# Nanobody mutations at a charged and nonpolar surface of DEALK_16500

The site on the nucleoid-associated protein DEALK_16500 posed a mixed chemical problem: strands bearing nonpolar side chains lay beside helices rich in lysine and glutamate. A binder had to cover the former while accommodating charges of both signs.

Target sequence, possibly one domain of the protein: MDFSKVKQAMELKQQLDKIQKELAKIIVEAERGPVKVTANGQQKLISITINPEAVIPAKTKQLEDNILKTINDAMEKAKKESSKQMAGMMGGMGLPGLG

Starting nanobody: EVQLLESGGGLVQAGDSLRLSCAASGRTSSIKTMGWFRQAPGKEREFVAAILLSVGTTYYADSVKGRFTISRDNAKNTVYLQMNSLKPEDTAIYYCAASSRSVIPRIDSPSGYDYWGQGTQVTVSS

This is the structural model for those sequences.
Amino acid sequence: MDFSKVKQAMELKQQLDKIQKELAKIIVEAERGPVKVTANGQQKLISITINPEAVIPAKTKQLEDNILKTINDAMEKAKKESSKQMAGMMGGMGLPGLG
Amino acid sequence: EVQLLESGGGLVQAGDSLRLSCAASGRTSSIKTMGWFRQAPGKEREFVAAILLSVGTTYYADSVKGRFTISRDNAKNTVYLQMNSLKPEDTAIYYCAASSRSVIPRIDSPSGYDYWGQGTQVTVSS
Repeated sequence: MDFSKVKQAMELKQQLDKIQKELAKIIVEAERGPVKVTANGQQKLISITINPEAVIPAKTKQLEDNILKTINDAMEKAKKESSKQMAGMMGGMGLPGLG
Repeated sequence: EVQLLESGGGLVQAGDSLRLSCAASGRTSSIKTMGWFRQAPGKEREFVAAILLSVGTTYYADSVKGRFTISRDNAKNTVYLQMNSLKPEDTAIYYCAASSRSVIPRIDSPSGYDYWGQGTQVTVSS
């Protein structure tokens, strides 16, 4: 059994866990009309807020489209910012192949 | 533009509680995030807590989690920091901060915040 490889694997796992915690600190917000979406750098949705005046039964499809587009906007912002942050973390840590 | 005014600091004993307030004025409708940072003598300014104003989601430094609670009153444009079980290590100048950004690269970094108060001193004696 190679103890140095086990130690290296544990250290890598700790670094990956730290990267995930850092990505959770990135906050993004997107808005389209009555819909606002907040997400983090792990691309996890934090909240969806809808102006109550936009909740009209006859216009459900329009609201659904706005929600979908706003979620996609937030996820793109989260992906873009997390990619920038990971590139900086990778450069500072010297970890190849995660950028 | 946006001005932040902290209040509620003072001298207390270890184990006591204290509540800080931060009132925002000016173009407050643009503020999306507010938070608290602190700076002890000879140390760098460190994150304490933050809150996303629209949704109420909160973030805390590990050192204060479970003891401090950040909250908001959007009608008054004010955030609060309830500090329980205070320790001498909590002694610092506490700064209120606000961000109007739709992208905050790090919620716990001073660089993500555009507006700062002048600070209020909290001193915890043993």

Residues were numbered sequentially along each chain, not by an antibody scheme. All structures and outcomes were computed predictions, untested by experiment. Each trial introduced one mutation into the parent, the highest-ranking nanobody at that point.

## 1. p.Ile107Glu

In CDR3, Ile107 lay against target Lys25 and Ile27 and shared a backbone hydrogen bond with Lys25. Glutamate ranked far lower. The model could not place the variant reliably, perhaps because a carboxylate was costly to bury beside nonpolar Ile27, even with a lysine nearby.

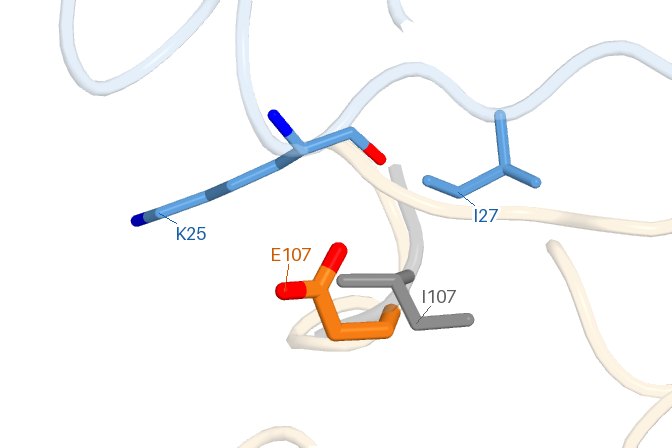
p.Ile107Glu laid onto the parent's pose near target Lys25 and Ile27, with the old side chain gray, the new one orange and target residues blue. Here and below, any dashes link polar atoms that lie close in one sampled model; the text follows the consensus of the predictions, so the two can differ.

## 2. p.Ser54Thr

Ser54, in CDR2, only grazed target Glu29 and Lys36. Threonine left the ranking about unchanged and was not kept. It reached target Thr49, while binder Lys32 gained close contact with target Glu29 and binder Leu52 with target Ile46. These additions brought no evident benefit.

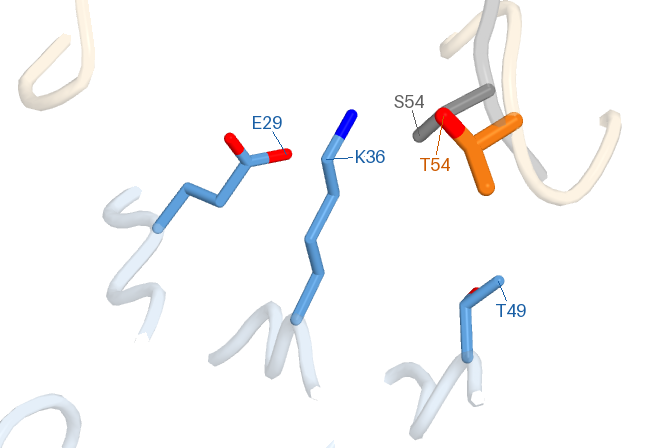
p.Ser54Thr with target Glu29, Lys36 and Thr49.

## 3. p.Thr57Ile

Thr57 of CDR2 rested against target Ile46. Predicted affinity increased with isoleucine, and this variant became the parent. The partner was still Ile46, but exchanging a hydroxyl for an ethyl group probably gave it a better hydrophobic match.

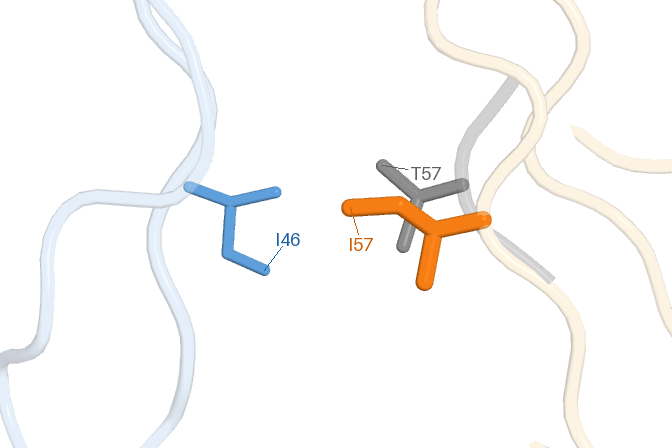
p.Thr57Ile beside target Ile46.

## 4. p.Val55Glu

CDR2 residue Val55 touched target Ser47. Glutamate was predicted to be harmless but no improvement, so the parent stayed. Glu55 hydrogen-bonded to target Thr38 and Ser47 and contacted Ile46. Losses in CDR3 may have offset this: Ser102 and Pro105 gave up hydrogen bonds to target Lys77 and Gln85, respectively, and Ile107 lost contact with target Ile27.

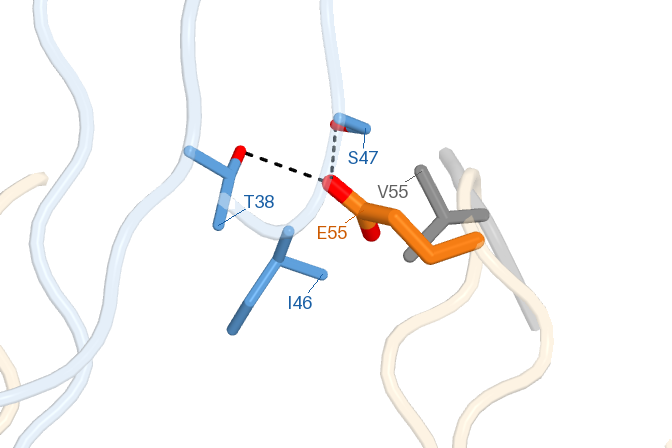
p.Val55Glu with target Thr38, Ile46 and Ser47.

## 5. p.Val55His

Histidine next replaced the valine adjoining target Ser47. The variant ranked level with the parent and was set aside. His55 formed hydrogen bonds to target Ser47 and Thr49, while the bond from binder Pro105 to target Gln85 disappeared. Exposed hydrogen bonds often yield little, because they replace bonds to water.

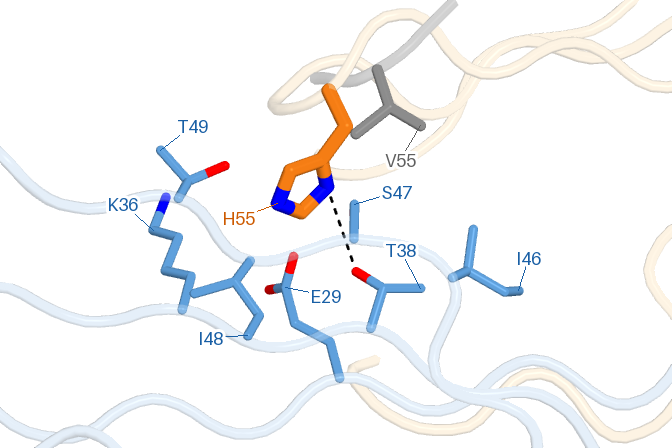
p.Val55His among target Glu29, Lys36, Thr38, Ile46, Ser47, Ile48 and Thr49.

## 6. p.Leu52Val

Leu52, in CDR2, sat against target Ile27. Valine made the nanobody less likely to bind, by the model. The shorter side chain hardly reached Ile27, suggesting that this hydrophobic contact needed leucine's reach.

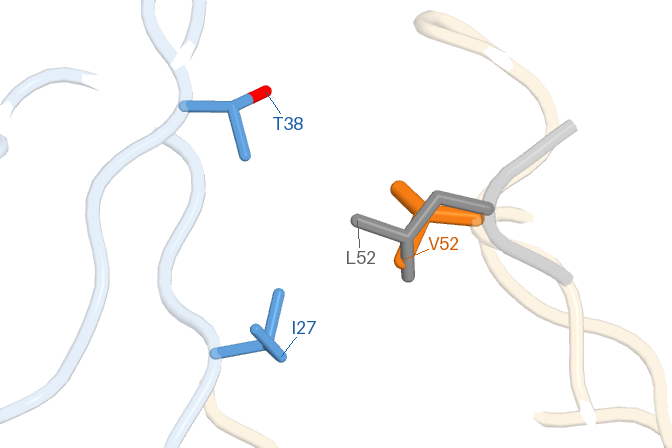
p.Leu52Val near target Ile27 and Thr38.

## 7. p.Val55Tyr

An aromatic ring was introduced where Val55 met target Ser47. Predicted affinity stayed about the same, and valine was retained. Tyr55 also lay against Ser47, so the position apparently had room for bulk without rewarding it.

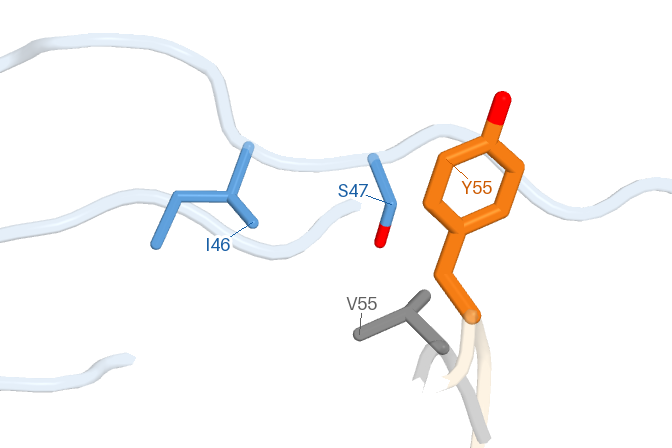
p.Val55Tyr with target Ile46 and Ser47.

## 8. p.Leu52Ile

Leu52, the neighbor of target Ile27, was exchanged for its isomer. The variant ranked lower. Ile52 still contacted Ile27, so the contacts alone did not explain the decline. Branching at the β-carbon, shared with valine, may have fitted this position poorly.

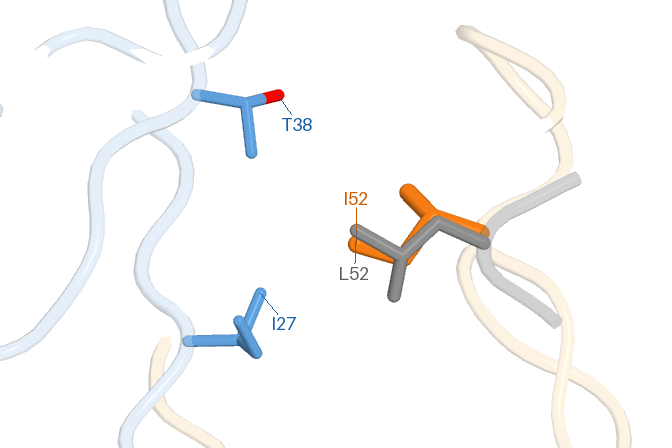
p.Leu52Ile near target Ile27 and Thr38.

## 9. p.Pro105Gly

Pro105 in CDR3 touched target Glu81 and accepted a backbone hydrogen bond from target Gln85. Glycine was expected to hurt. Gly105 instead made a backbone hydrogen bond with target Ile27, and binder Asp108 fitted less closely against target Lys25. Without the proline ring, the loop probably lost both contact surface and useful rigidity.

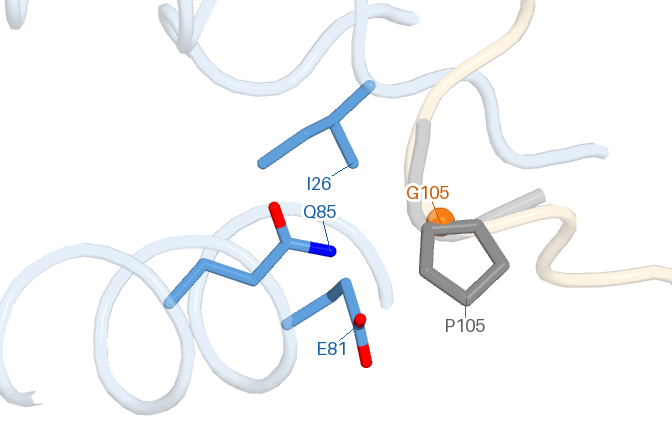
p.Pro105Gly with target Ile26, Glu81 and Gln85.

## 10. p.Ile107Asp

Aspartate took the place of Ile107, which contacted target Lys25 and Ile27. Predicted affinity decreased sharply. As with glutamate, no dependable binding arrangement emerged, consistent with a need for nonpolar surface here.

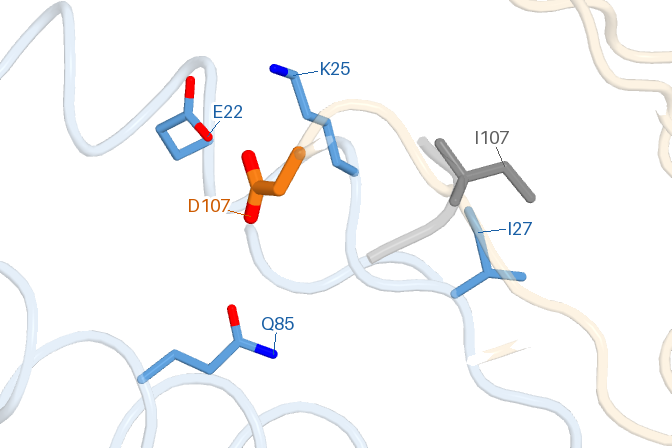
p.Ile107Asp laid onto the parent's pose near target Glu22, Lys25, Ile27 and Gln85.

## 11. p.Arg106Ile

Arg106 of CDR3 formed a salt bridge with target Glu22, while lying near the like charge of target Lys25. With isoleucine, the nanobody was far less likely to bind, by the model. Its position on the target became uncertain. The salt bridge was probably worth more than any relief from repulsion, although the change in shape could also have mattered.

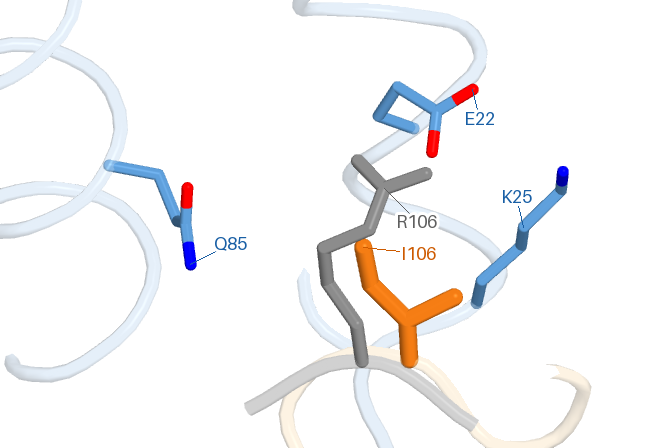
p.Arg106Ile with target Glu22, Lys25 and Gln85.

## 12. p.Leu52Thr

This mutation put a small polar residue where Leu52 met target Ile27. It was predicted to be harmful. Thr52 kept no consistent contact with the target. All three replacements for Leu52 were β-branched and ranked lower, suggesting that leucine's shape mattered along with its hydrophobicity.

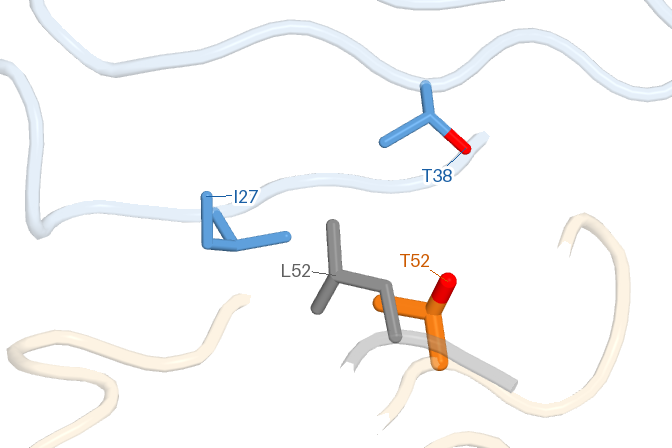
p.Leu52Thr near target Ile27 and Thr38.

## 13. p.Ile107Val

Valine shortened Ile107, the side chain spanning target Lys25 and Ile27. The variant ranked lower, though the drop was smaller than with either acid. Val107 preserved the interactions with Lys25 but no longer reached Ile27, and binder Pro105 lost its bond to target Gln85. Covering Ile27 therefore appeared to be part of this position's contribution.

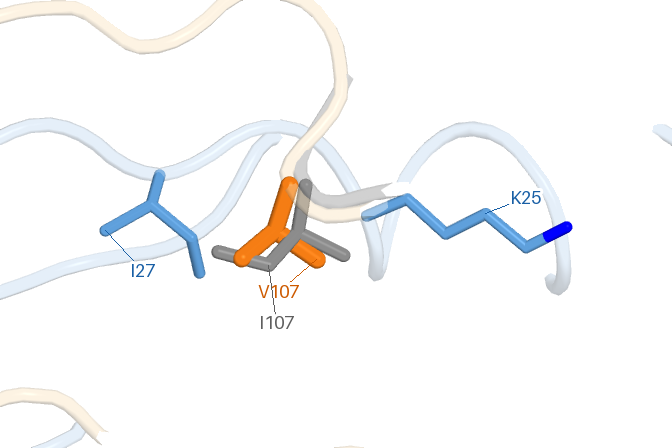
p.Ile107Val with target Lys25 and Ile27.

## 14. p.Ser54Lys

In the parent, Ser54 made only glancing contact with target Glu29. Lysine decreased predicted affinity. It lay against target Thr49 without forming a salt bridge to Glu29, and the bond between binder Pro105 and target Gln85 was lost. Since threonine had reached Thr49 harmlessly, lysine's length or charge was the likelier problem.

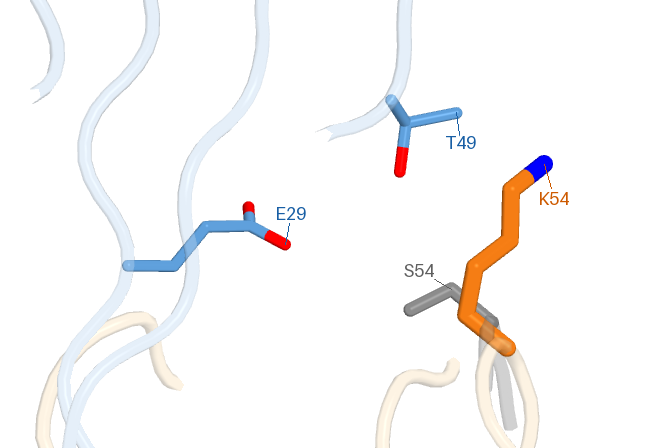
p.Ser54Lys with target Glu29 and Thr49.

## 15. p.Lys32Arg

Lys32, in CDR1, formed a salt bridge with target Glu29. Arginine ranked higher and joined Ile57 in the new parent. The bridge persisted, binder Arg106 settled against target Lys25, and binder Pro105 lost contact with target Glu81. The guanidinium group may have engaged the carboxylate with better geometry, though the contacts did not establish this.

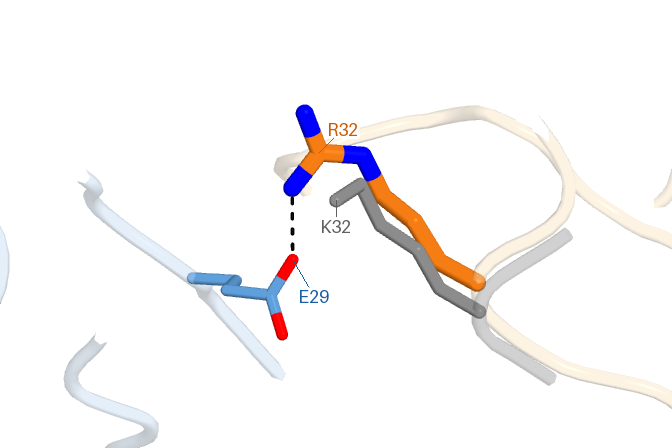
p.Lys32Arg beside target Glu29.

## 16. p.Val55Ser

Serine replaced Val55, whose partner had been target Ser47. The mutation was predicted to be helpful and was carried forward. Ser55 only brushed target Ser47 and Thr49, so added contact could not account for the gain. A small polar residue may have suited this hydroxyl-rich patch, or the loop itself, better than valine. The larger replacements had been neutral, although they were tested before Arg32 was present.

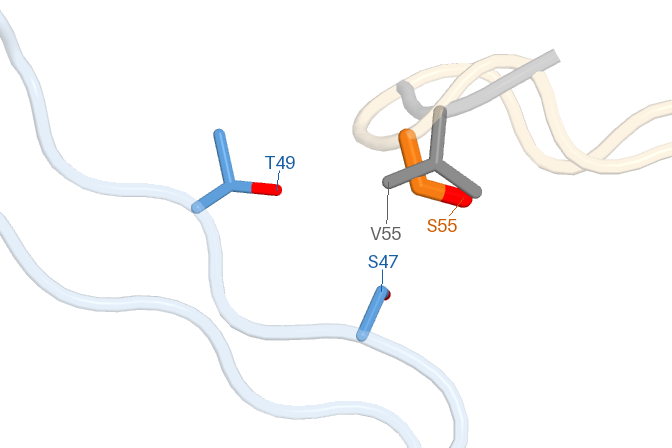
p.Val55Ser with target Ser47 and Thr49.

## 17. p.Asp108Gln

Asp108 of CDR3 lay against target Lys25 and formed a salt bridge with it. Glutamine was expected to hurt severely, and the parent stood. The model found no convincing placement for the variant. Loss of the charge pair was the likely cause, perhaps compounded by leaving target Lys25 uncompensated near binder Arg106.

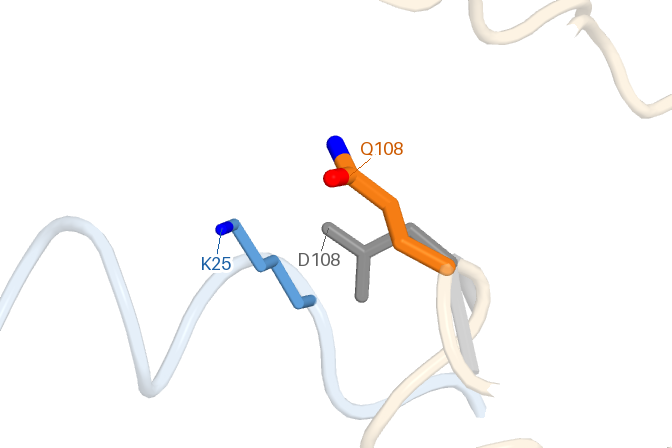
p.Asp108Gln laid onto the parent's pose beside target Lys25.

## The resulting design

The best design carried p.Lys32Arg + p.Val55Ser + p.Thr57Ile. It ranked far higher than the starting nanobody, and its interface was predicted with moderate confidence.

Final sequence: EVQLLESGGGLVQAGDSLRLSCAASGRTSSIRTMGWFRQAPGKEREFVAAILLSSGITYYADSVKGRFTISRDNAKNTVYLQMNSLKPEDTAIYYCAASSRSVIPRIDSPSGYDYWGQGTQVTVSS

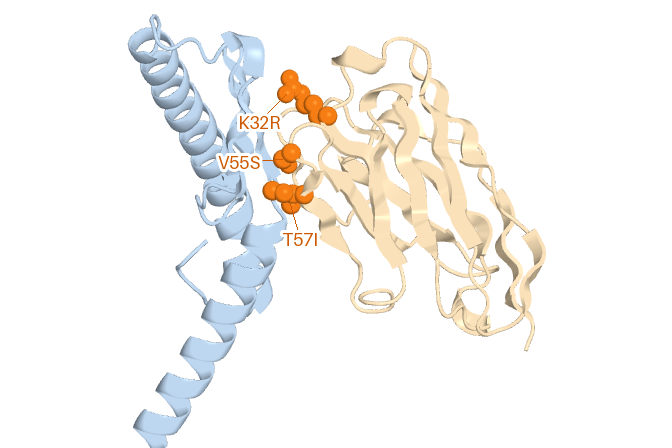
The final complex, with the target pale blue, the nanobody pale orange and side chains differing from the start as orange spheres.

## What the predictions favored

CDR3 carried much of the modelled interface. Binder Ser102, Ile104 and Ile107 made backbone hydrogen bonds with target Glu29, Ile27 and Lys25, respectively, while binder Val103 contacted target Val28, Lys77 and Glu81. Proline was preferred to glycine at binder position 105.

Around this core, the predictions favored nonpolar side chains of suitable reach and shape: binder Leu52 and Ile107, alongside the unmutated Tyr59, over target Ile27, and binder Ile57 against target Ile46. They also favored complementary charges, with binder Arg32 facing target Glu29, Arg106 facing target Glu22, and Asp108 facing target Lys25. Small polar residues sufficed at binder positions 54 and 55, where Ser54 ultimately hydrogen-bonded to target Glu29 and larger side chains brought no gain.

The changes most strongly disfavored were an acid at binder position 107 and loss of the charged residue at 106 or 108. The predictions also argued against shortening Ile107, placing β-branched residues at 52, or introducing lysine at 54.